# Changing a minibinder against a Neisseria DUF4440 protein

The target is a DUF4440 domain-containing protein from Neisseria.

Target sequence: MKSALYTLLLSAVFIPLNVHAAPADDEALKQLATVFHNARATGNAKSFADAAYISPEYCTSTQSLEECRTSMAEYLALGWENPNDRWKKNFTVQRIEYGNKKNQAVIHTTTTSVNGQPLIVRWKAIKIDGKWLSDNLGVEVDDAP

Starting binder: SIKEKKRKLYKLLQKLAKKFPDKDDFPPFSEDFGAKFFADIMEQIKNTDDPEEVLEEALEFFEELLE

In silico complex, binder last:
């Protein structure tokens, strides 16, 4: 009898802290977007790959995780080494969209190519062991109107 | 050269990702498409004595998919 009453009282005291976003998650995701945009603006594919979670299905069956990360960095470098394919340093976080799973988010940003083309960029992020990382190479880039 | 063929492969995979976007996931991410194929090709290169031929065959395959 008395233990059931304590259970109800403890449940009634619990305060839901947020709806879909905590301030710490917003700040971490804005910082992650800064890492990504700085990597793209400077052509530093390794700094992007180091901030990525690589799921095993994106690696070959014979690669170690480290070999797979190196392959990701090499792939990105093939495009990012060209100064004409880089982005300007300045960018804006437009919004952060959290997924159905609490460990998923999309960071919506805007920036400009070095040639002046406005870009809309969506970064897929995943939270692993309390840390937000890129979800593989989860990036999509569109020309802005 | 090998580096030049890798650069051609990168550009080709980028074009293919735009032609065949993955729209099942939230949100769609075209860079993963290219990176997965590139990793497979780099693995094939590690297991061959003619890496330039592996790259040339990959380029021919993906160029036909753009048709």
């Amino acid at each position: 009898m008395k233990s059931a009453l304590y259970t109800l009282l403890l449940s009634a005291v619990f305060i839901p802290l947020n709806v879909h976003a905590a301030p710490a998650d917003d700040e971490a995701l804005k910082q992650l977007a800064t890492v990504f945009h700085n990597a793209r603006a400077t052509g530093n594919a390794k700094s992007f790959a180091d901030a990525a979670y690589i799921s095993p299905e994106y690696c070959t069956s014979t690669q170690s995780l480290e070999e797979c990360r190196t392959s990701m960095a090499e792939y990105l470098a093939l495009g990012w080494e060209n100064p004409n394919d880089r982005w300007k340093k300045n960018f804006t976080v437009q919004r952060i969209e959290y997924g159905n799973k609490k460990n998923q988010a999309v960071i919506h940003t805007t920036t400009t190519s070095v040639n002046g083309q406005p870009l809309i960029v969506r970064w897929k992020a995943i939270k692993i062991d309390g840390k937000w990382l890129s979800d593989n190479l989860g990036v999509e880039v569109d020309d802005a109107p | 050269s090998i580096k030049e063929k890798k650069r051609k492969l990168y550009k080709l995979l980028q074009k293919l990702a735009k032609k065949f976007p993955d729209k099942d996931d939230f949100p769609p991410f075209s860079e993963d498409f290219g990176a997965k194929f590139f990793a497979d090709i780099m693995e094939q290169i590690k297991n061959t004595d003619d890496p330039e031929e592996v790259l040339e065959e990959a380029l021919e395959f993906f160029e036909e998919l753009l048709e």

All structures and outcomes here are computed predictions, not laboratory measurements.

## Tyr10 to Phe, Glu31 to Gln

Q: What if the binder sheds a hydroxyl in helix 1 and a charge in helix 2?

A: It ranks lower, so the start remains the working design. Phe10 rests against target Tyr75, Leu78 and Gly79 as tyrosine did, but Gln31 only grazes target Leu137 and Val139, where glutamate packed. Either change could be responsible.

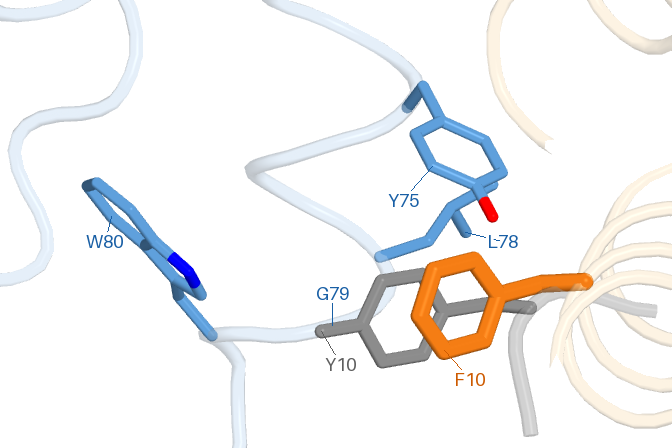
Tyr10 to Phe near target Tyr75, Leu78 and Gly79, with the old side chain gray, the new one orange and target residues blue. The close-ups each come from a single predicted structure, whose polar contacts are dashed; the text goes by what most predictions agree on, which may be fewer bonds.

## Tyr10 to Thr, Lys18 to Glu

Q: How does helix 1 take a smaller residue and a charge reversal?

A: The pair ranks lower. Thr10 no longer reaches target Gly79, and binder Gln14 loses its hydrogen bond to target Tyr75. Position 18 makes no lasting contact either way, so the missing ring is the likelier cause.

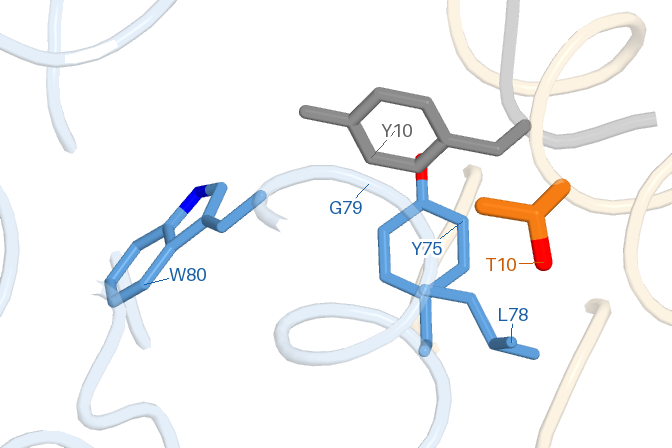
Tyr10 to Thr beside target Tyr75, Leu78 and Gly79.

## Glu31 to Pro, Ala39 to Gly

Q: What do proline and glycine do in helix 2?

A: The ranking holds about level, and neither is kept. Pro31 retains target Leu137 but loses Val139, while position 39 remains marginal. Binder Asp40 gains hydrogen bonds to target Thr60, perhaps compensating.

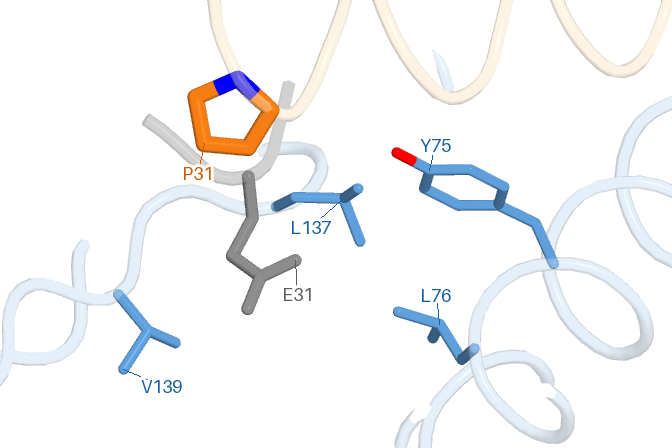
Glu31 to Pro near target Leu137 and Val139.

## Lys3 to Arg, Tyr10 to Leu, Phe29 to Leu

Q: What if lysine becomes arginine and two rings become leucines?

A: This variant ranks far lower, with no reliable placement on the target. Previously, Lys3 paired with target Glu81, Tyr10 covered the target helix around Tyr75, and loop residue Phe29 lay against target Lys124, Gly138 and Val139. Losing two broad rings may be costly, though no change is isolated.

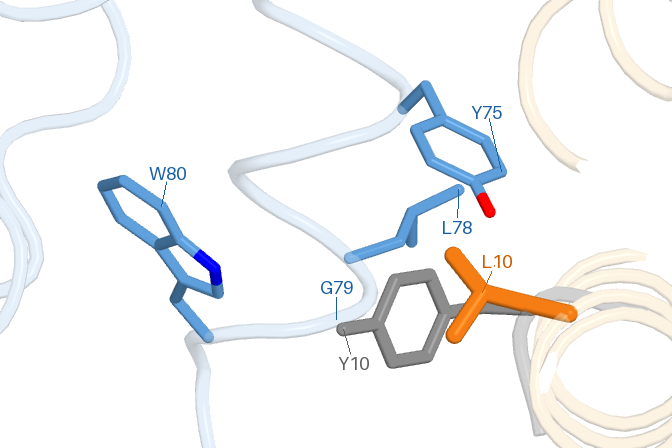
Tyr10 to Leu by target Tyr75, Leu78 and Gly79.

## Pro27 to Trp, Gly34 to Val

Q: What comes of adding bulk to the loop and helix 2?

A: The design ranks far lower, and its position becomes uncertain. Pro27 had no stable contact and Gly34 only brushed target Tyr75, so lost contacts explain little. Crowding or an altered loop shape is possible.

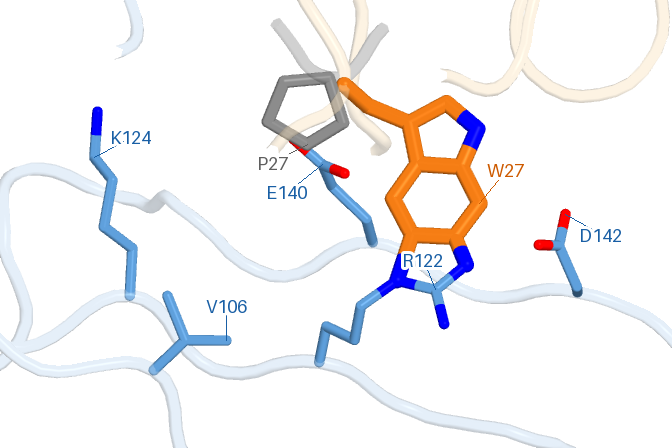
Pro27 to Trp near target Val106, Lys124 and Glu140.

## Tyr10 to His, Phe38 to Tyr

Q: What happens with a different ring in each helix?

A: The pair ranks higher and becomes the working design. His10 preserves the packing on target Tyr75, Leu78 and Gly79. Tyr38 keeps phenylalanine's contacts with target Glu74, Tyr75 and Leu78, adds Ser71, and hydrogen-bonds to Glu74. A hydroxyl plausibly suits this partly polar surface, but the changes share the credit.

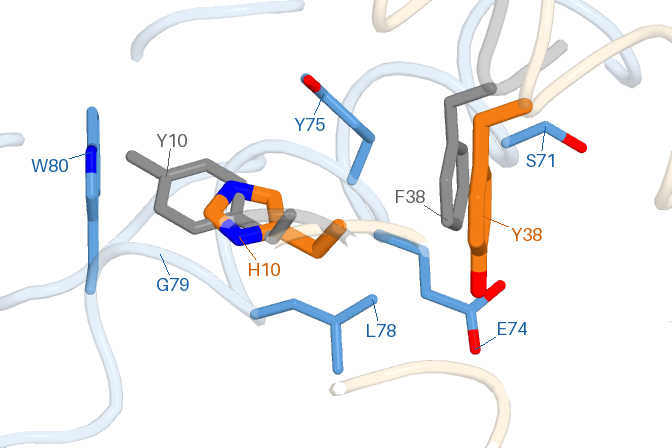
Phe38 to Tyr and Tyr10 to His along target Ser71, Glu74, Tyr75 and Leu78.

## Asp32 to Gln, Gly34 to Ala, Lys36 to Ile

Q: How does helix 2 fare with two fewer charges and alanine for glycine?

A: It ranks lower. Asp32 packed against target Tyr58 and Leu137 and bonded to the Leu137 backbone; Gln32 turns to target Asn136 instead. Ala34 meets target Tyr75 and Ile36 adds target Met72, so extra packing does not guarantee improvement.

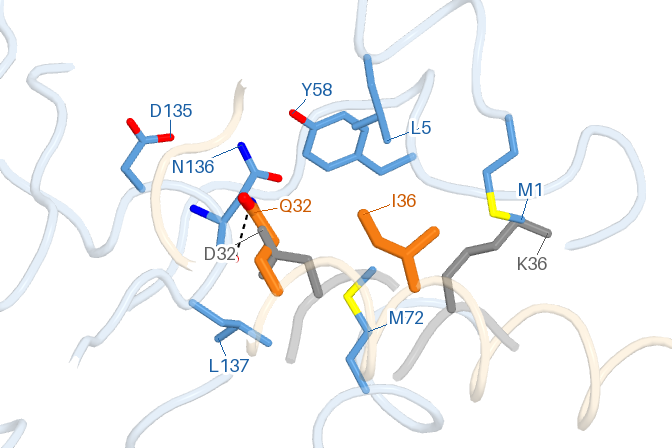
Asp32 to Gln and Lys36 to Ile near target Tyr58, Met72, Asn136 and Leu137.

## Asp32 to Leu, Gly34 to Trp, Glu43 to Asp

Q: What about two large hydrophobic residues and a shorter acid in helix 2?

A: Together they rank far lower. Leu32 packs against target Tyr58, Met72 and Asn136, but its side chain cannot hydrogen-bond. Asp43 still bonds to target Thr62. Trp34 finds no lasting partner, suggesting its bulk fits poorly.

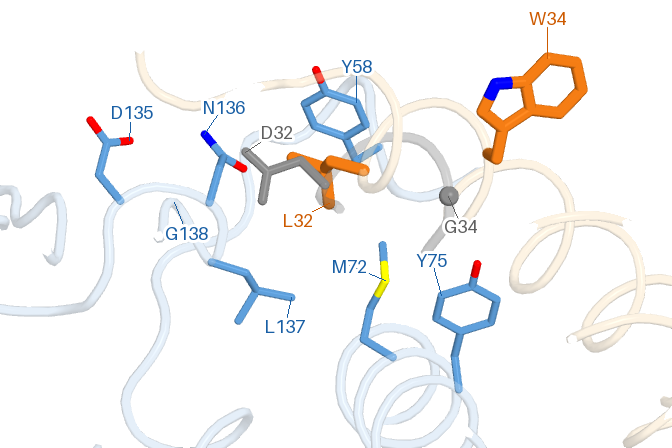
Asp32 to Leu and Gly34 to Trp near target Tyr58, Met72, Tyr75 and Asn136.

## His10 to Tyr, Tyr38 to Ser, Met42 to Tyr

Q: What if position 10 reverts and helix 2's tyrosine moves one turn along?

A: The result ranks far lower. Ser38 touches only target Tyr75, losing the bond to Glu74. Tyr42 reaches target Ser71, Glu74 and Tyr75, but neither it nor Tyr10 covers target Leu78. The ring appears better placed at 38.

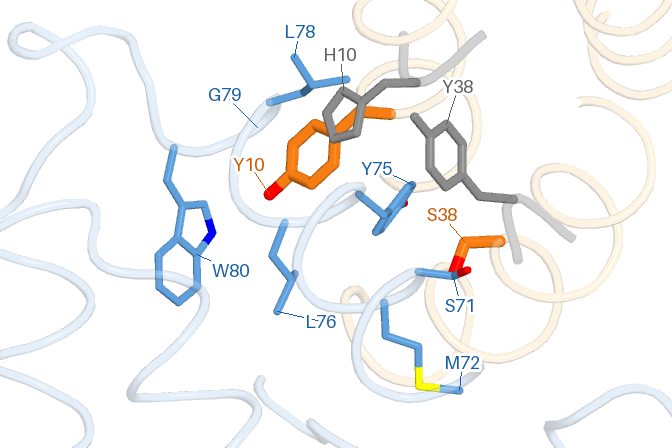
His10 to Tyr and Tyr38 to Ser by target Ser71, Tyr75, Leu78 and Gly79.

## Asp32 to Lys, Gly34 to Ala

Q: How does a charge reversal fare alongside one added methyl in helix 2?

A: This design ranks far lower and has no dependable bound arrangement. Asp32 had contacted target Tyr58 and Leu137. Every replacement of Gly34 so far accompanies a drop, hinting at tight space, though none is tested alone.

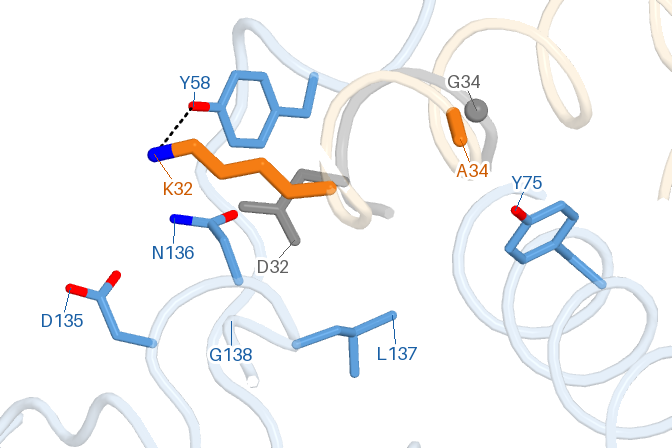
Asp32 to Lys and Gly34 to Ala near target Tyr58, Tyr75 and Leu137.

## Lys23 to Ser, Glu31 to Leu, Ala35 to Met

Q: What follows from a loop serine and a more hydrophobic helix 2?

A: The ranking is essentially unchanged, and the working design stays. Met35 extends alanine's contacts with target Met72 and Tyr75 to Leu76 and Leu137. However, Leu31 leaves those two leucines for target Tyr58, and binder Asp32 loses its backbone partner. Gains and losses may cancel; position 23 stays uninvolved.

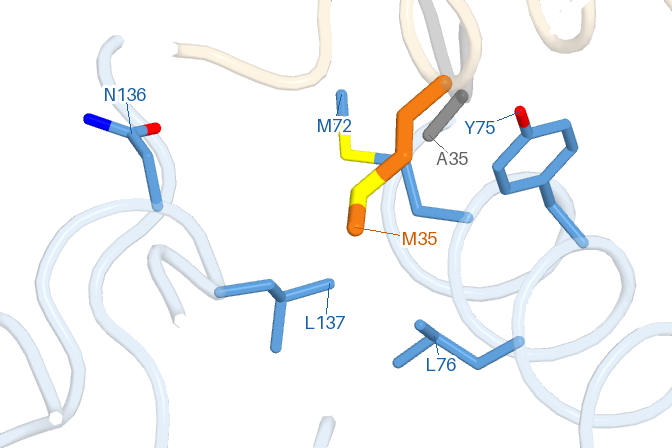
Ala35 to Met among target Met72, Tyr75, Leu76 and Leu137.

## Asp32 to Lys, Ala39 to Ile, Asp40 to Ala

Q: What if helix 2 loses two acids and gains an isoleucine?

A: The combination ranks lower. Lys32 keeps target Tyr58 but loses Leu137 and approaches target Lys124, possibly causing repulsion. Ile39 trades a backbone bond to target Gln63 for packing on Cys68, Ser71 and Met72, while Ala40 loosens from target Thr60.

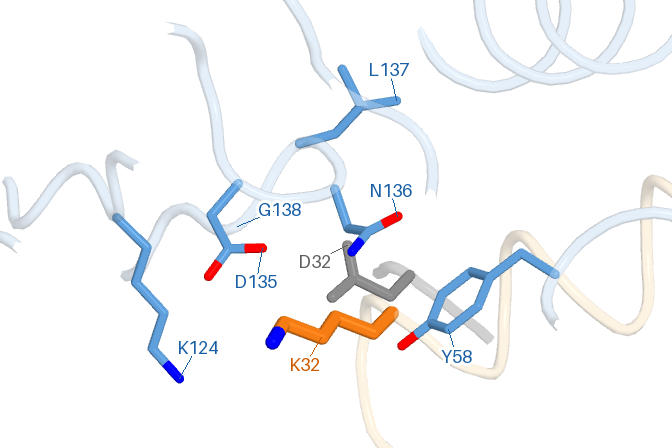
Asp32 to Lys near target Tyr58, Lys124 and Leu137.

## Arg7 to Tyr, Phe33 to Ile

Q: What does one uncharged replacement in each helix do?

A: The design ranks far lower. Tyr7 cannot reproduce arginine's salt bridge to target Glu81, and a new bridge from binder Lys11 to target Asp85 does not rescue it. Position 33 has no consistent target contact, though it could affect the binder's fold.

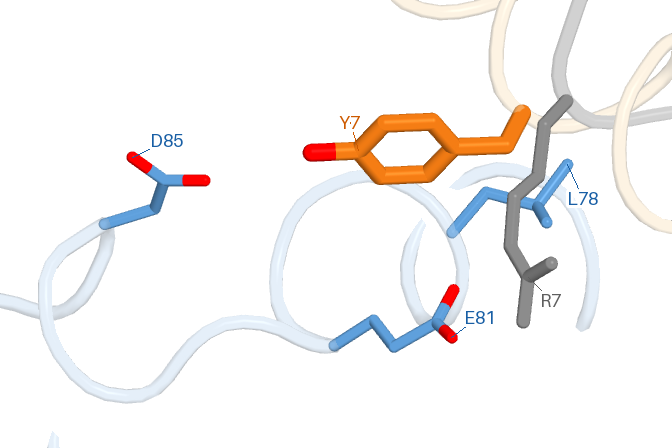
Arg7 to Tyr beside target Leu78, Glu81 and Asp85.

## Lys3 to Leu, Asp32 to Lys, Ala35 to Leu

Q: How does lysine at 32 fare with a new leucine in each helix?

A: The trio ranks higher and becomes the working design. Leu35 spans the hydrophobic patch of target Met72, Tyr75, Leu76 and Leu137. Lys32 gives up Leu137 but hydrogen-bonds to target Tyr58, while Leu3 forfeits a salt bridge to target Glu81. Filling the patch may help, but Met35 reached it without a gain and Lys32 appeared in two lower-ranked variants, so the combination seems to matter.

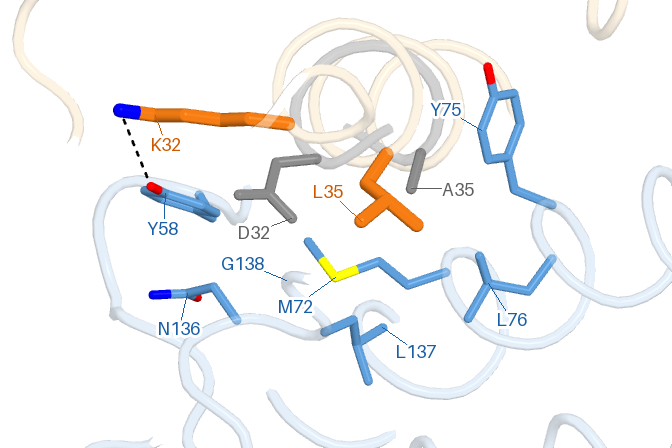
Ala35 to Leu and Asp32 to Lys by target Tyr58, Met72, Tyr75, Leu76 and Leu137.

## Arg7 to Asn, Pro27 to Lys

Q: What if a positive charge moves from helix 1 to the loop?

A: The variant ranks far lower, with no trustworthy placement. It removes Arg7's bridge to target Glu81 and Pro27, which now packs against target Val106 and Lys124. A lysine there might also repel Lys124.

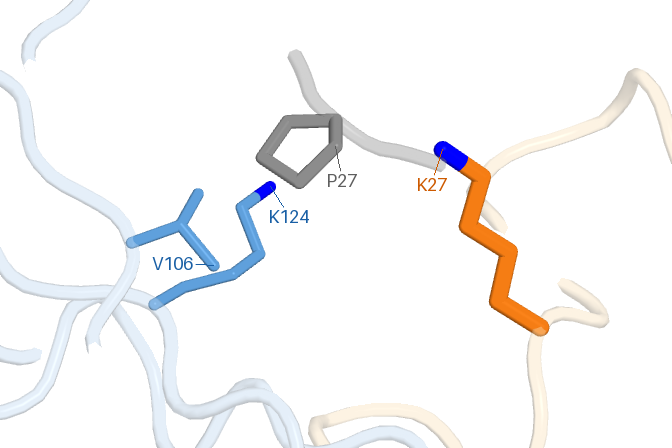
Pro27 to Lys, overlaid on the earlier design's pose, near target Val106 and Lys124.

## Phe29 to Lys, Glu31 to Phe

Q: What if a ring moves from the loop into helix 2?

A: It ranks lower and is not kept. Phe29 lay against target Lys124, Leu137 and Gly138; Lys29 holds none of them, and Phe31 only skims the surface. Binder Asp25 also loses its bridge to target Lys124, suggesting the loop has shifted.

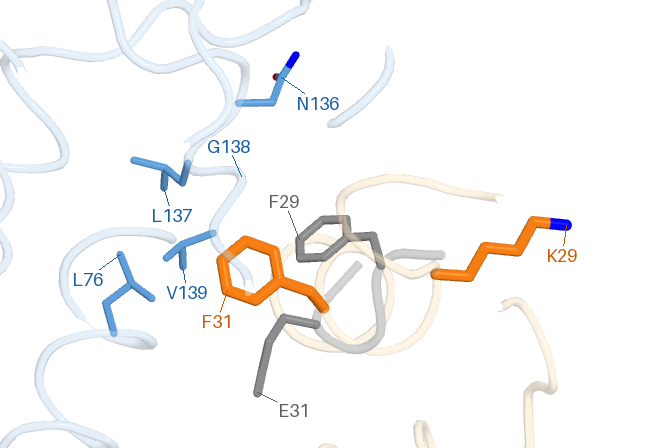
Phe29 to Lys and Glu31 to Phe near target Leu76, Leu137 and Gly138, with the old binder overlaid on the new pose.

## What the predictions favor

The best design carries Leu3, His10, Lys32, Leu35 and Tyr38. It ranks far higher than the start, with a confidently predicted interface.

Final binder: SILEKKRKLHKLLQKLAKKFPDKDDFPPFSEKFGLKFYADIMEQIKNTDDPEEVLEEALEFFEELLE

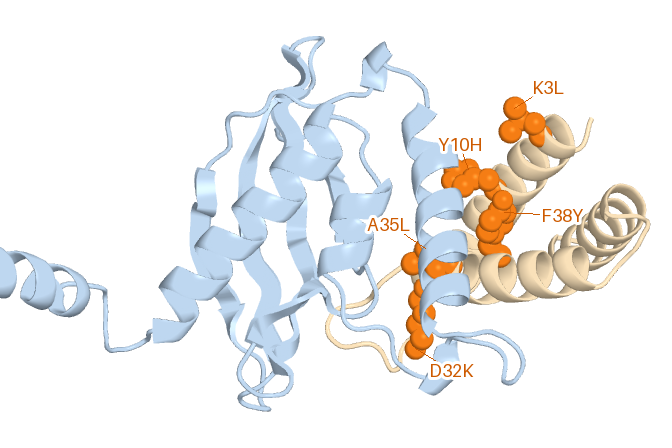
The final complex, with the target pale blue, the binder pale orange and changed side chains as orange spheres.

The predictions favor surrounding target Tyr75 with a compact polar ring at binder position 10, a leucine at 35 that also reaches target Met72, Leu76 and Leu137, and a tyrosine at 38 bonding to target Glu74. Lysine at 32 suits target Tyr58 only in some combinations.

Around that core, the modelled binder uses Lys6, Arg7 and Lys46 to pair with target Glu74, Glu81 and Glu67, respectively. Its loop sets Asp25, Pro27 and Phe29 against target Lys124.

Although every trial combines changes, the predictions argue against enlarging binder Gly34, replacing Arg7 or Pro27, and removing the rings at 10, 29 or 38.